Student: What surface of the target does this antibody Fv cover?

Tutor: A helical face of Cytochrome B, where glutamates and lysines lie among small and hydrophobic residues. All structures and binding effects here are computed predictions, not laboratory measurements.

Student: The target sequence is: MIKKTLSTLCLSAIITLSSGVVGAADLEQNMKTLGKNYKAFNQANTQQEALTALNNMQVAAVDAKTATPHSLHGLAKTDAKVQGYQAELDKLIAGIQESKTLVQDNKLAEAKVAGKKLAEIKDEGHQLYK

The starting heavy chain (HC) and light chain (LC) are: VH: EVQLVQSGAEVKKPGASVKVSCKASGYTSNGRISYWVRQAPGQGLEWIGEIIHVVNKTNFNEKFKSRATLTVDTSTSTAYLELSSLRSEDTAVYYCARGYLYEYWGQGTLVTVSS VL: DIQMTQSPSSLSASVGDRVTITCKASQNVLNRLAWFQQKPGKAPKGLIRSASTLSSGVPSRFSGSGSGTDFTLTISSLQPEDFATYYCQQSYSFPYTFGQGTKVEIK

Folding the sequences together gives this model.
Amino acid sequence: MIKKTLSTLCLSAIITLSSGVVGAADLEQNMKTLGKNYKAFNQANTQQEALTALNNMQVAAVDAKTATPHSLHGLAKTDAKVQGYQAELDKLIAGIQESKTLVQDNKLAEAKVAGKKLAEIKDEGHQLYK
Amino acid sequence: EVQLVQSGAEVKKPGASVKVSCKASGYTSNGRISYWVRQAPGQGLEWIGEIIHVVNKTNFNEKFKSRATLTVDTSTSTAYLELSSLRSEDTAVYYCARGYLYEYWGQGTLVTVSS
Amino acid sequence: DIQMTQSPSSLSASVGDRVTITCKASQNVLNRLAWFQQKPGKAPKGLIRSASTLSSGVPSRFSGSGSGTDFTLTISSLQPEDFATYYCQQSYSFPYTFGQGTKVEIK
């Protein structure tokens, strides 16, 4: 109980400090992390390998939501294009969680089929918001 | 395999509300996005909005934002559209769709608004 | 709102004809353009996404092209089951908007 609370508070503080002025370079790194771990997910032969790759993808996708792509720089958060970028990342995160559920249910083959949609979402988002 | 079944046709008076349901069965896709689209008689398609299930976020066509509510009951795999303050121009077939690529569509629900 | 304008509004064609439908966006929508087919009394069906990618199960006689503001749906050899209304939709900027539709009828 205390360890979980302290970890949450420390993580929150770190996130607050690191999310301040981080820009498009972080987005590029997050997209590379997504791509690398998508490949690792497809090559996974165990539940643990698959979950590790999907967890890394989820962290990268969540981090990407704190970034502003170059193509949208200078737009307000309320701009319809910025909201579209956020929505695309939310859809990616939802797809990652879908694959995680399938892996946790010992349905690795089905998770990889669902994961083909993840690659499409990731690649389209990268091309659109580079 | 995935089927979306919507609730039945409704007749409403102006000023009333309607709640359309959309239940998914055949649950091999955990498609976590529901879309709502309507079509007035003899007219084209109009995007109402979407709800992203896992994060429980909605994105609306601003035209509907003050009158529409999108919800999901994940335990029953059912999405809902509620539209309030109905007018005669809200008479339409209301469609739900699921999947990032609009892979699955419900059969449509006719809502008729007349005095 | 981004306006989507389809041309023509309707057309008559024979089985075997090549059919071309255009869709013009009022702003750059990159490749965020989808095509839908709708038959009377039925829900729409996705044909093409991302301007040119065929949806699963869609016959190869359907193709899409274009980017930015000008997009085309082509049916290379019209079949009896292709008589329907076709809609484009942009999904680049909220609200997502449809074209007004193009009705393809038997001549």
């Amino acid at each position: 109980m205390i360890k979980k609370t302290l970890s949450t508070l420390c993580l929150s503080a770190i996130i607050t400090l690191s999310s301040g002025v981080v820009g498009a370079a972080d987005l590029e790194q997050n997209m590379k992390t997504l791509g690398k771990n998508y490949k690792a997910f497809n090559q996974a032969n165990t539940q643990q390998e698959a979950l590790t790759a999907l967890n890394n993808m989820q962290v990268a996708a969540v981090d990407a939501k704190t970034a502003t792509p170059h193509s949208l720089h200078g737009l307000a958060k309320t701009d319809a294009k910025v909201q579209g970028y956020q929505a695309e990342l939310d859809k990616l995160i939802a797809g990652i969680q879908e694959s995680k559920t399938l892996v946790q249910d010992n349905k690795l083959a089905e998770a990889k089929v669902a994961g083909k949609k993840l690659a499409e979402i990731k690649d389209e988002g990268h091309q659109l918001y580079k | 395999e995935v089927q979306l079944v919507q609730s039945g046709a409704e007749v409403k008076k102006p000023g009333a509300s309607v709640k359309v349901s959309c239940k998914a069965s055949g649950y091999t896709s955990n498609g976590r996005i529901s879309y709502w689209v309507r079509q007035a008689p003899g007219q084209g398609l109009e995007w109402i909005g979407e709800i992203i299930h896992v994060v429980n976020k909605t994105n609306f066509n601003e035209k509907f934002k003050s009158r529409a509510t999108l919800t999901v009951d994940t335990s029953t795999s059912t999405a809902y559209l509620e539209l309030s303050s109905l007018r005669s121009e809200d008479t339409a077939v209301y469609y739900c769709a699921r999947g990032y690529l609009y892979e699955y569509w419900g059969q449509g629900t006719l809502v008729t608004v007349s005095s | 709102d981004i306006q989507m304008t389809q041309s023509p509004s309707s057309l008559s064609a024979s089985v075997g004809d090549r059919v071309t439908i255009t869709c013009k966006a009022s702003q750059n929508v990159l490749n965020r353009l989808a095509w839908f087919q709708q038959k009377p009394g039925k829900a729409p069906k996705g044909l093409i996404r991302s301007a040119s990618t065929l949806s699963s199960g869609v016959p190869s006689r359907f193709s899409g092209s274009g980017s930015g503001t000008d997009f085309t749906l082509t049916i290379s050899s019209l079949q009896p089951e292709d008589f329907a209304t076709y809609y484009c939709q942009q999904s680049y900027s909220f609200p997502y908007t449809f074209g007004q539709g193009t009705k393809v009828e038997i001549k």

Numbering runs sequentially along each chain, and residues without HC or LC are the target's. In the first round, HC L101Y replaces a leucine that grazes Glu120. Does it damage binding?

Tutor: It doesn't; predicted binding improves greatly. HC Tyr101 hydrogen-bonds to Glu120 and Glu124, so its reach and hydroxyl probably suit this acidic patch. This becomes the parent, the best design so far, on which the next replacements are made.

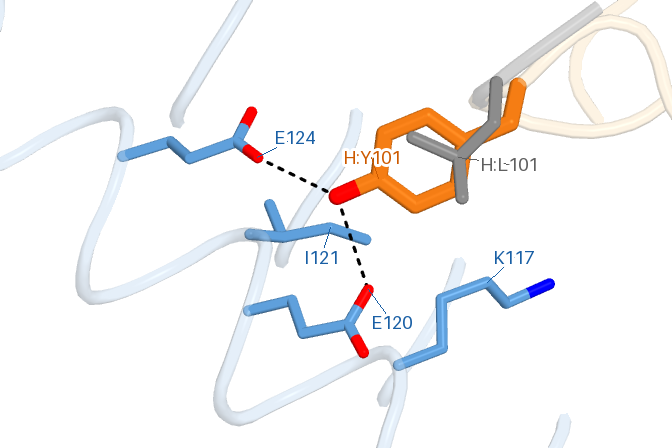
HC L101Y near Glu120 and Glu124, with the old side chain gray, the new one orange and target residues blue. Throughout, dashed lines are the polar contacts of just the one model drawn; only those that persist from model to model count as bonds in the text.

Student: HC Thr28 has no stable contact, and HC Ile33 rests against Lys91. Do HC T28D and I33T improve on the parent?

Tutor: No, modelled binding is on a par, so the parent stays. HC Asp28 finds no partner, and HC Thr33 still meets Lys91.

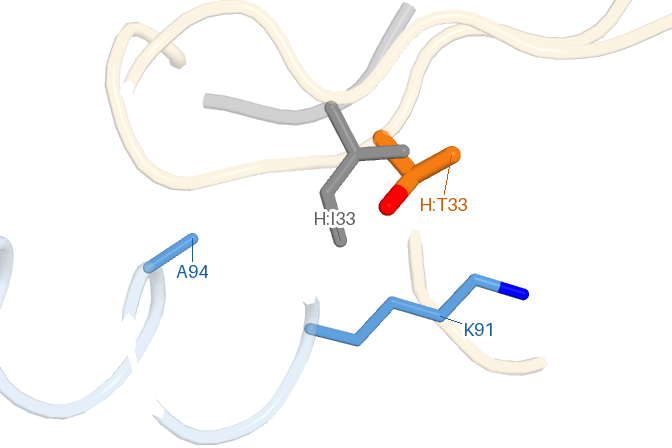
HC I33T beside Lys91 and Ala94.

Student: Judge LC S55A with Y92S. The serine has no lasting contact, while the tyrosine lies against Lys81 and Leu128. Does binding drop?

Tutor: No, it is predicted to climb, and both carry forward. LC Ala55 stays off the target, LC Ser92 skims Leu128 and Tyr129, and LC Tyr96 gains a hydrogen bond to Lys91. Less bulk may let that loop settle, though neither replacement is tested alone.

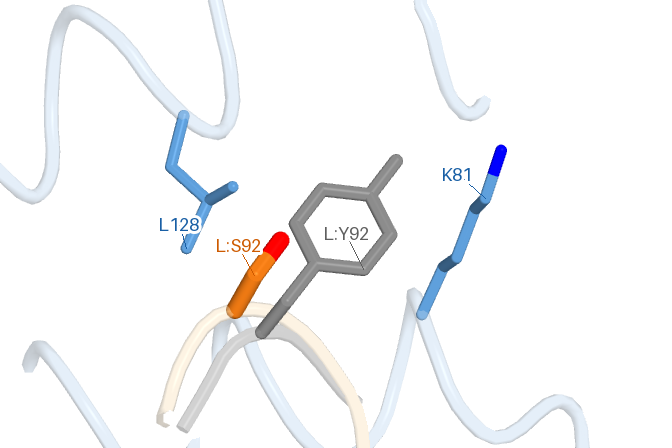
LC Y92S with Lys81 and Leu128.

Student: HC Val54 contacts Ala94 and Gln97, and HC Lys57 brushes Gln86 and Asp90. Your call on HC V54M with K57Q: keep, cut or indifferent?

Tutor: Indifferent; computed binding is flat and the parent stands. HC Met54 retains Gln97, and HC Gln57 only just reaches Asp90.

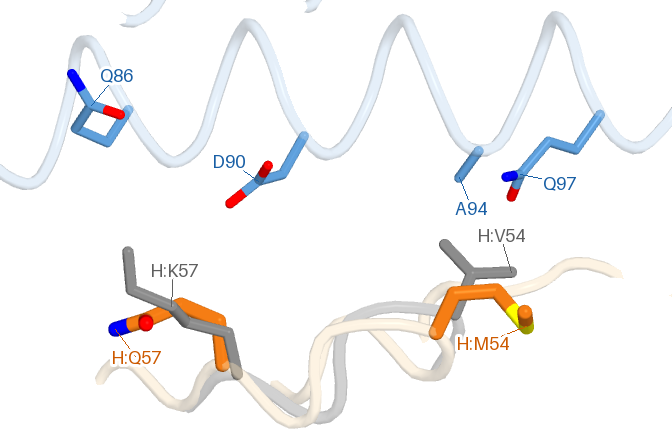
HC V54M and K57Q near Gln86, Asp90, Ala94 and Gln97.

Student: HC Gly31 grazes Glu98, LC Leu30 leans on Leu128, and LC Ser92 skims Leu128 and Tyr129. Is binding diminished by HC G31S with LC L30P and S92A?

Tutor: No, the prediction is enhanced binding, making this the parent. Those positions keep similar contacts, but HC Asn30 now meets Glu98 and Thr101 and hydrogen-bonds to the Glu98 backbone. The benefit may be indirect, and no single replacement can claim it.

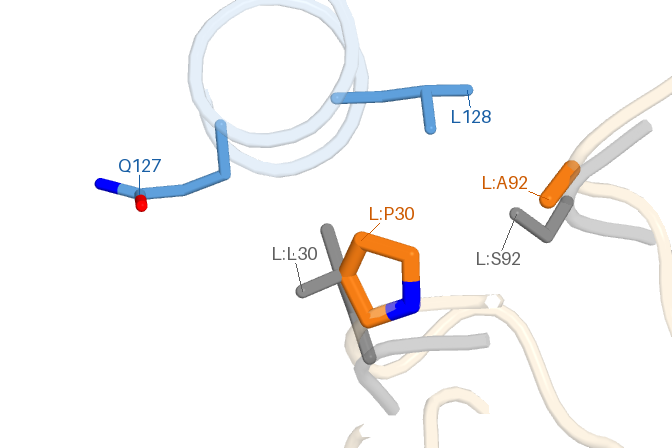
LC L30P and S92A near Gln127 and Leu128.

Student: HC Arg32 lies along Gln97 and hydrogen-bonds to Thr101 and, through its backbone, Glu98. LC Arg32 forms salt bridges with Glu88 and Glu124, and LC Ala92 brushes Leu128 and Tyr129. Assess whether HC R32S with LC R32K and A92S damages binding.

Tutor: It does; predicted binding suffers. The LC contacts persist, but HC Ser32 disengages and HC Asn30 loses its hold, which suggests the HC loop is responsible.

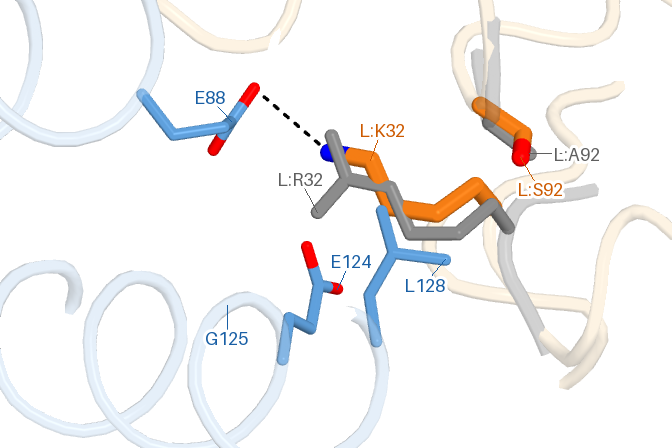
LC R32K and A92S near Glu88, Glu124 and Leu128.

Student: HC Tyr101 hydrogen-bonds to Glu120 and Glu124, LC Ser93 grazes Ala80, and LC Tyr96 hydrogen-bonds to Lys91. Does HC Y101R with LC S93D and Y96V beat the parent?

Tutor: No, modelled binding declines. HC Arg101 forms salt bridges with both glutamates and LC Asp93 with Lys81, while LC Val96 loses Lys91. The new charge pairs apparently fail to make up for the tyrosines.

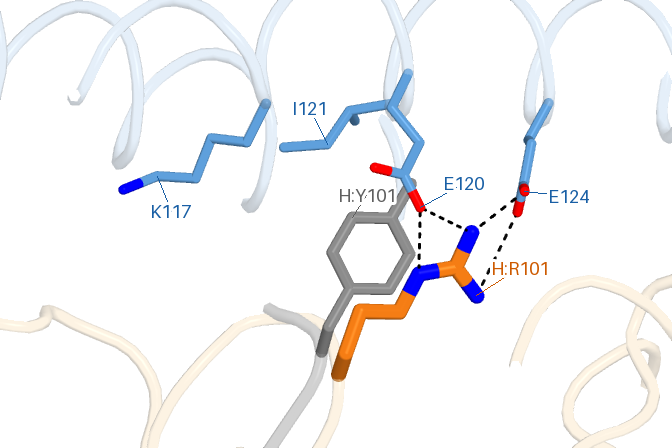
HC Y101R near Lys117, Glu120 and Glu124.

Student: Judge HC R32N with Y101L, replacing the arginine at Gln97, Glu98 and Thr101 and the tyrosine at Glu120 and Glu124. Does binding drop?

Tutor: Yes, it drops steeply in the prediction. HC Asn32 turns to Ala94, HC Asn30 loses its contacts, and HC Leu101 cannot hydrogen-bond to the glutamates. Both sites plausibly contribute.

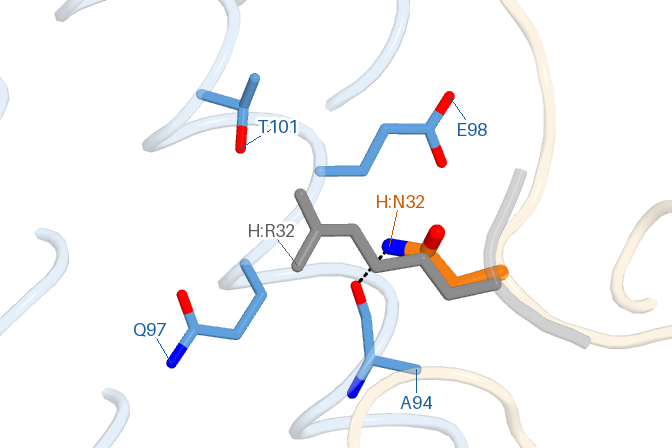
HC R32N with Ala94, Gln97, Glu98 and Thr101.

Student: LC Arg32 pairs with Glu88 and Glu124 and rests on Leu128. Keep, cut or indifferent for LC R32K alone?

Tutor: Indifferent; expected binding is flat, so arginine stays. Lysine preserves all those contacts, suggesting either positive side chain serves. The sixth round's decline therefore probably involves its other replacements.

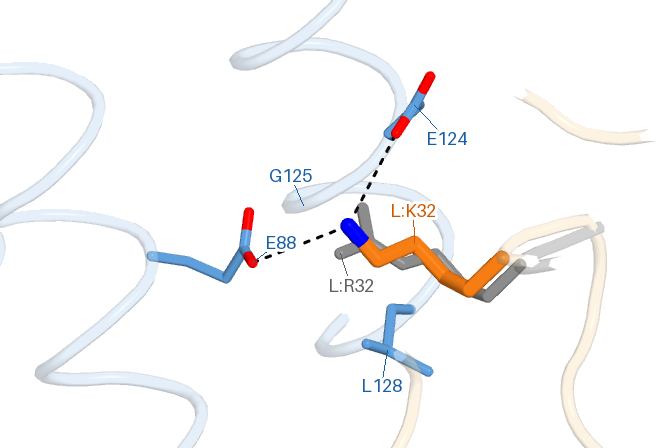
LC R32K with Glu88, Glu124 and Leu128.

Student: LC Arg49, in the framework, forms a salt bridge with Glu120. Is binding diminished by LC R49K?

Tutor: No, predicted binding is about the same, and the parent is retained. Lysine keeps the bridge, so charge again seems to matter more than shape.

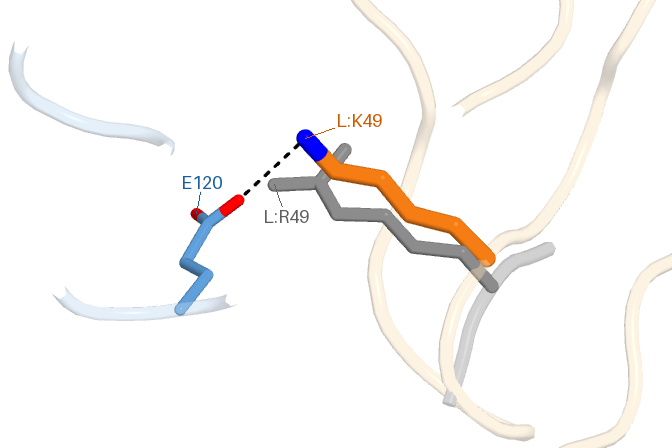
LC R49K beside Glu120.

Student: HC Ile33 contacts Lys91 and Ala94, LC Arg32 bridges Glu88 and Glu124, and LC Ser93 skims Ala80. Assess whether HC I33V with LC R32Q and S93G damages binding.

Tutor: It does; computed binding suffers badly. LC Gln32 keeps Leu128 but loses both salt bridges, the likeliest cause. However, HC Val33 also gives up Ala94, LC Gly93 makes no stable contact, and HC Asn30 loosens.

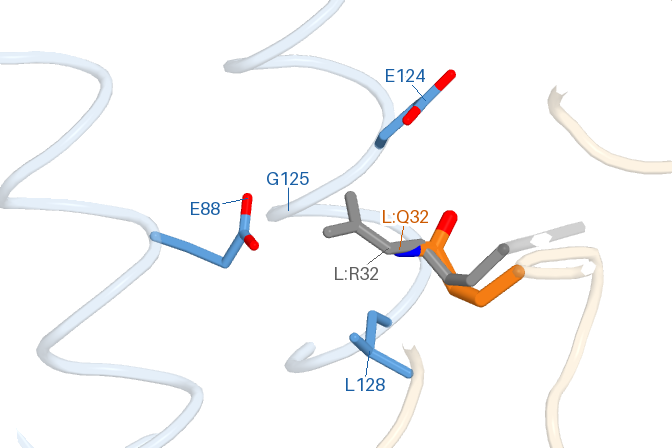
LC R32Q with Glu88, Glu124 and Leu128.

Student: HC Ile33 meets Lys91 and Ala94, HC Ile52 covers Ala87, Asp90 and Lys91, and LC Arg49 pairs with Glu120. Do HC I33V and I52P with LC R49D improve on the parent?

Tutor: No, predicted binding declines sharply. LC Asp49 loses the bridge and puts negative charge near Glu124, while HC Val33 and HC Pro52 lose Ala94 and Ala87 respectively. Repulsion and poorer packing may both contribute.

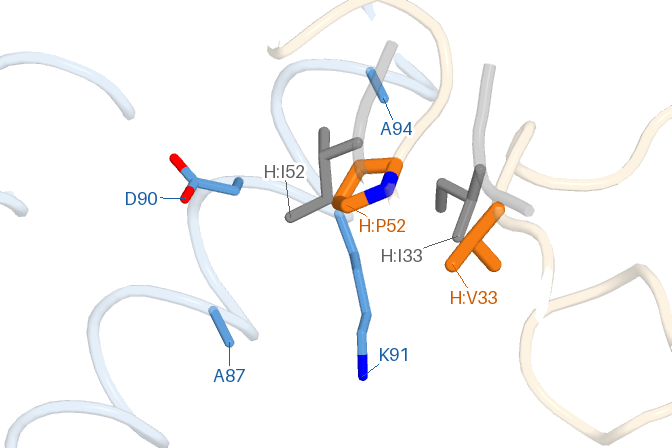
HC I52P and I33V near Ala87, Asp90, Lys91 and Ala94.

Student: HC Tyr27 grazes Glu110, LC Arg49 bridges to Glu120, and LC Phe94 lies over Gln83, Gly84 and Ala87. Judge HC Y27H with LC R49K and F94L: does binding drop?

Tutor: No, it holds steady in the model, leaving the parent in place. HC His27 and LC Lys49 keep the same partners. LC Leu94 still covers Gln83 and Gly84, so a ring seems optional there.

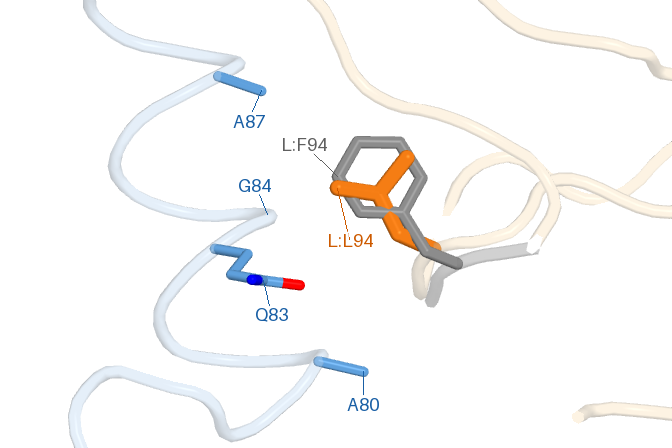
LC F94L with Gln83, Gly84 and Ala87.

Student: HC Ile52 covers Ala87, Asp90 and Lys91. HC Tyr100 hydrogen-bonds to Glu88 and contacts Lys91 and Ile121, and LC Arg32 bridges Glu88 and Glu124. Your call on HC I52F and Y100N with LC R32Y?

Tutor: Cut; predicted binding is far worse. The antibody shifts position, and none of the new side chains holds a stable contact. Changing several central residues together probably undoes the fit, though their individual shares are unclear.

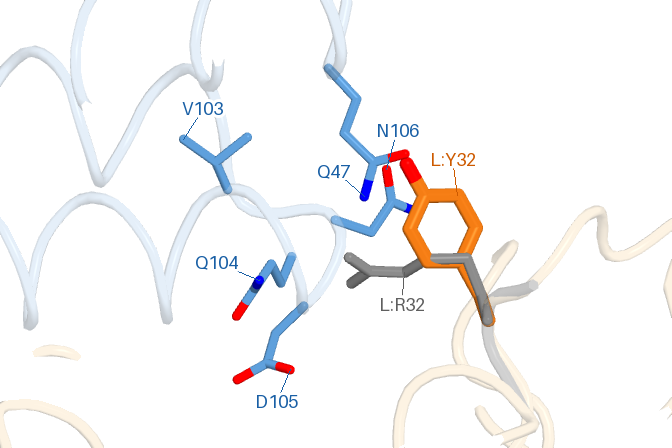
LC R32Y, with the old binder laid onto the new pose, showing Gln47, Val103, Gln104, Asp105 and Asn106.

Student: HC Asn30 and HC Arg32 both engage Glu98 and Thr101, and HC Tyr101 bonds to Glu120 and Glu124. Is binding diminished by HC N30T, R32N and Y101L?

Tutor: Yes, computed binding is greatly diminished. HC Thr30 only brushes Glu98 and Lys117, HC Asn32 keeps just Glu98, and HC Leu101 scarcely reaches Glu120. Lost hydrogen bonds at both sites are a likely reason.

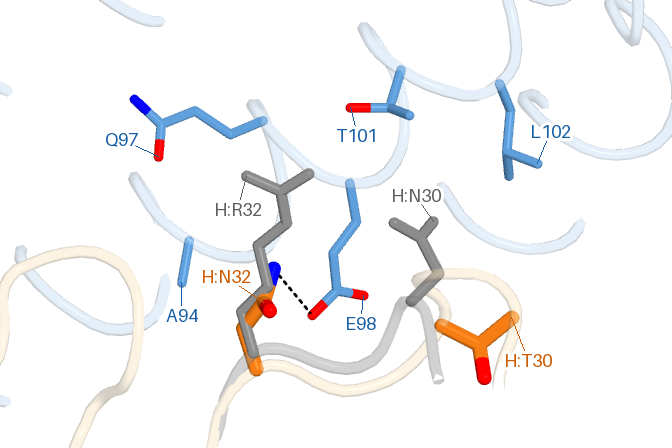
HC R32N and N30T near Gln97, Glu98 and Thr101.

Student: Which design comes out best overall?

Tutor: The parent from the fifth round, predicted to bind far better than the start. It carries HC G31S and L101Y with LC L30P, S55A and Y92A: VH: EVQLVQSGAEVKKPGASVKVSCKASGYTSNSRISYWVRQAPGQGLEWIGEIIHVVNKTNFNEKFKSRATLTVDTSTSTAYLELSSLRSEDTAVYYCARGYYYEYWGQGTLVTVSS VL: DIQMTQSPSSLSASVGDRVTITCKASQNVPNRLAWFQQKPGKAPKGLIRSASTLASGVPSRFSGSGSGTDFTLTISSLQPEDFATYYCQQSASFPYTFGQGTKVEIK

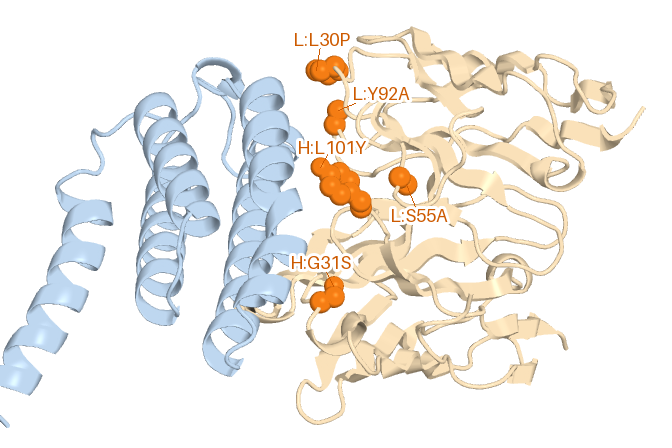
The whole final complex, with the target pale blue, the binder pale orange and side chains that differ from the start as orange spheres.

Student: So what does this target want from a binder?

Tutor: The predictions favor hydrogen-bond donors and positive charge facing Glu88, Glu120 and Glu124. The clearest case is tyrosine over leucine at HC 101. HC Tyr100 and LC Ser50 add hydrogen bonds, and either arginine or lysine serves at LC 32 and LC 49.

Around Lys91, the favored design has hydrophobic HC Ile33 and HC Ile52, a salt bridge from HC Glu50 and a hydrogen bond from LC Tyr96. HC Asn30 and HC Arg32 hold Glu98 and Thr101. A small residue seems to suit LC 92, and phenylalanine or leucine fits LC 94.

The warnings come from combined replacements, so they are less certain: avoid neutral or acidic residues in place of the positive charges at LC 32 and LC 49, shortening HC Arg32, and removing the hydrogen-bonding tyrosines.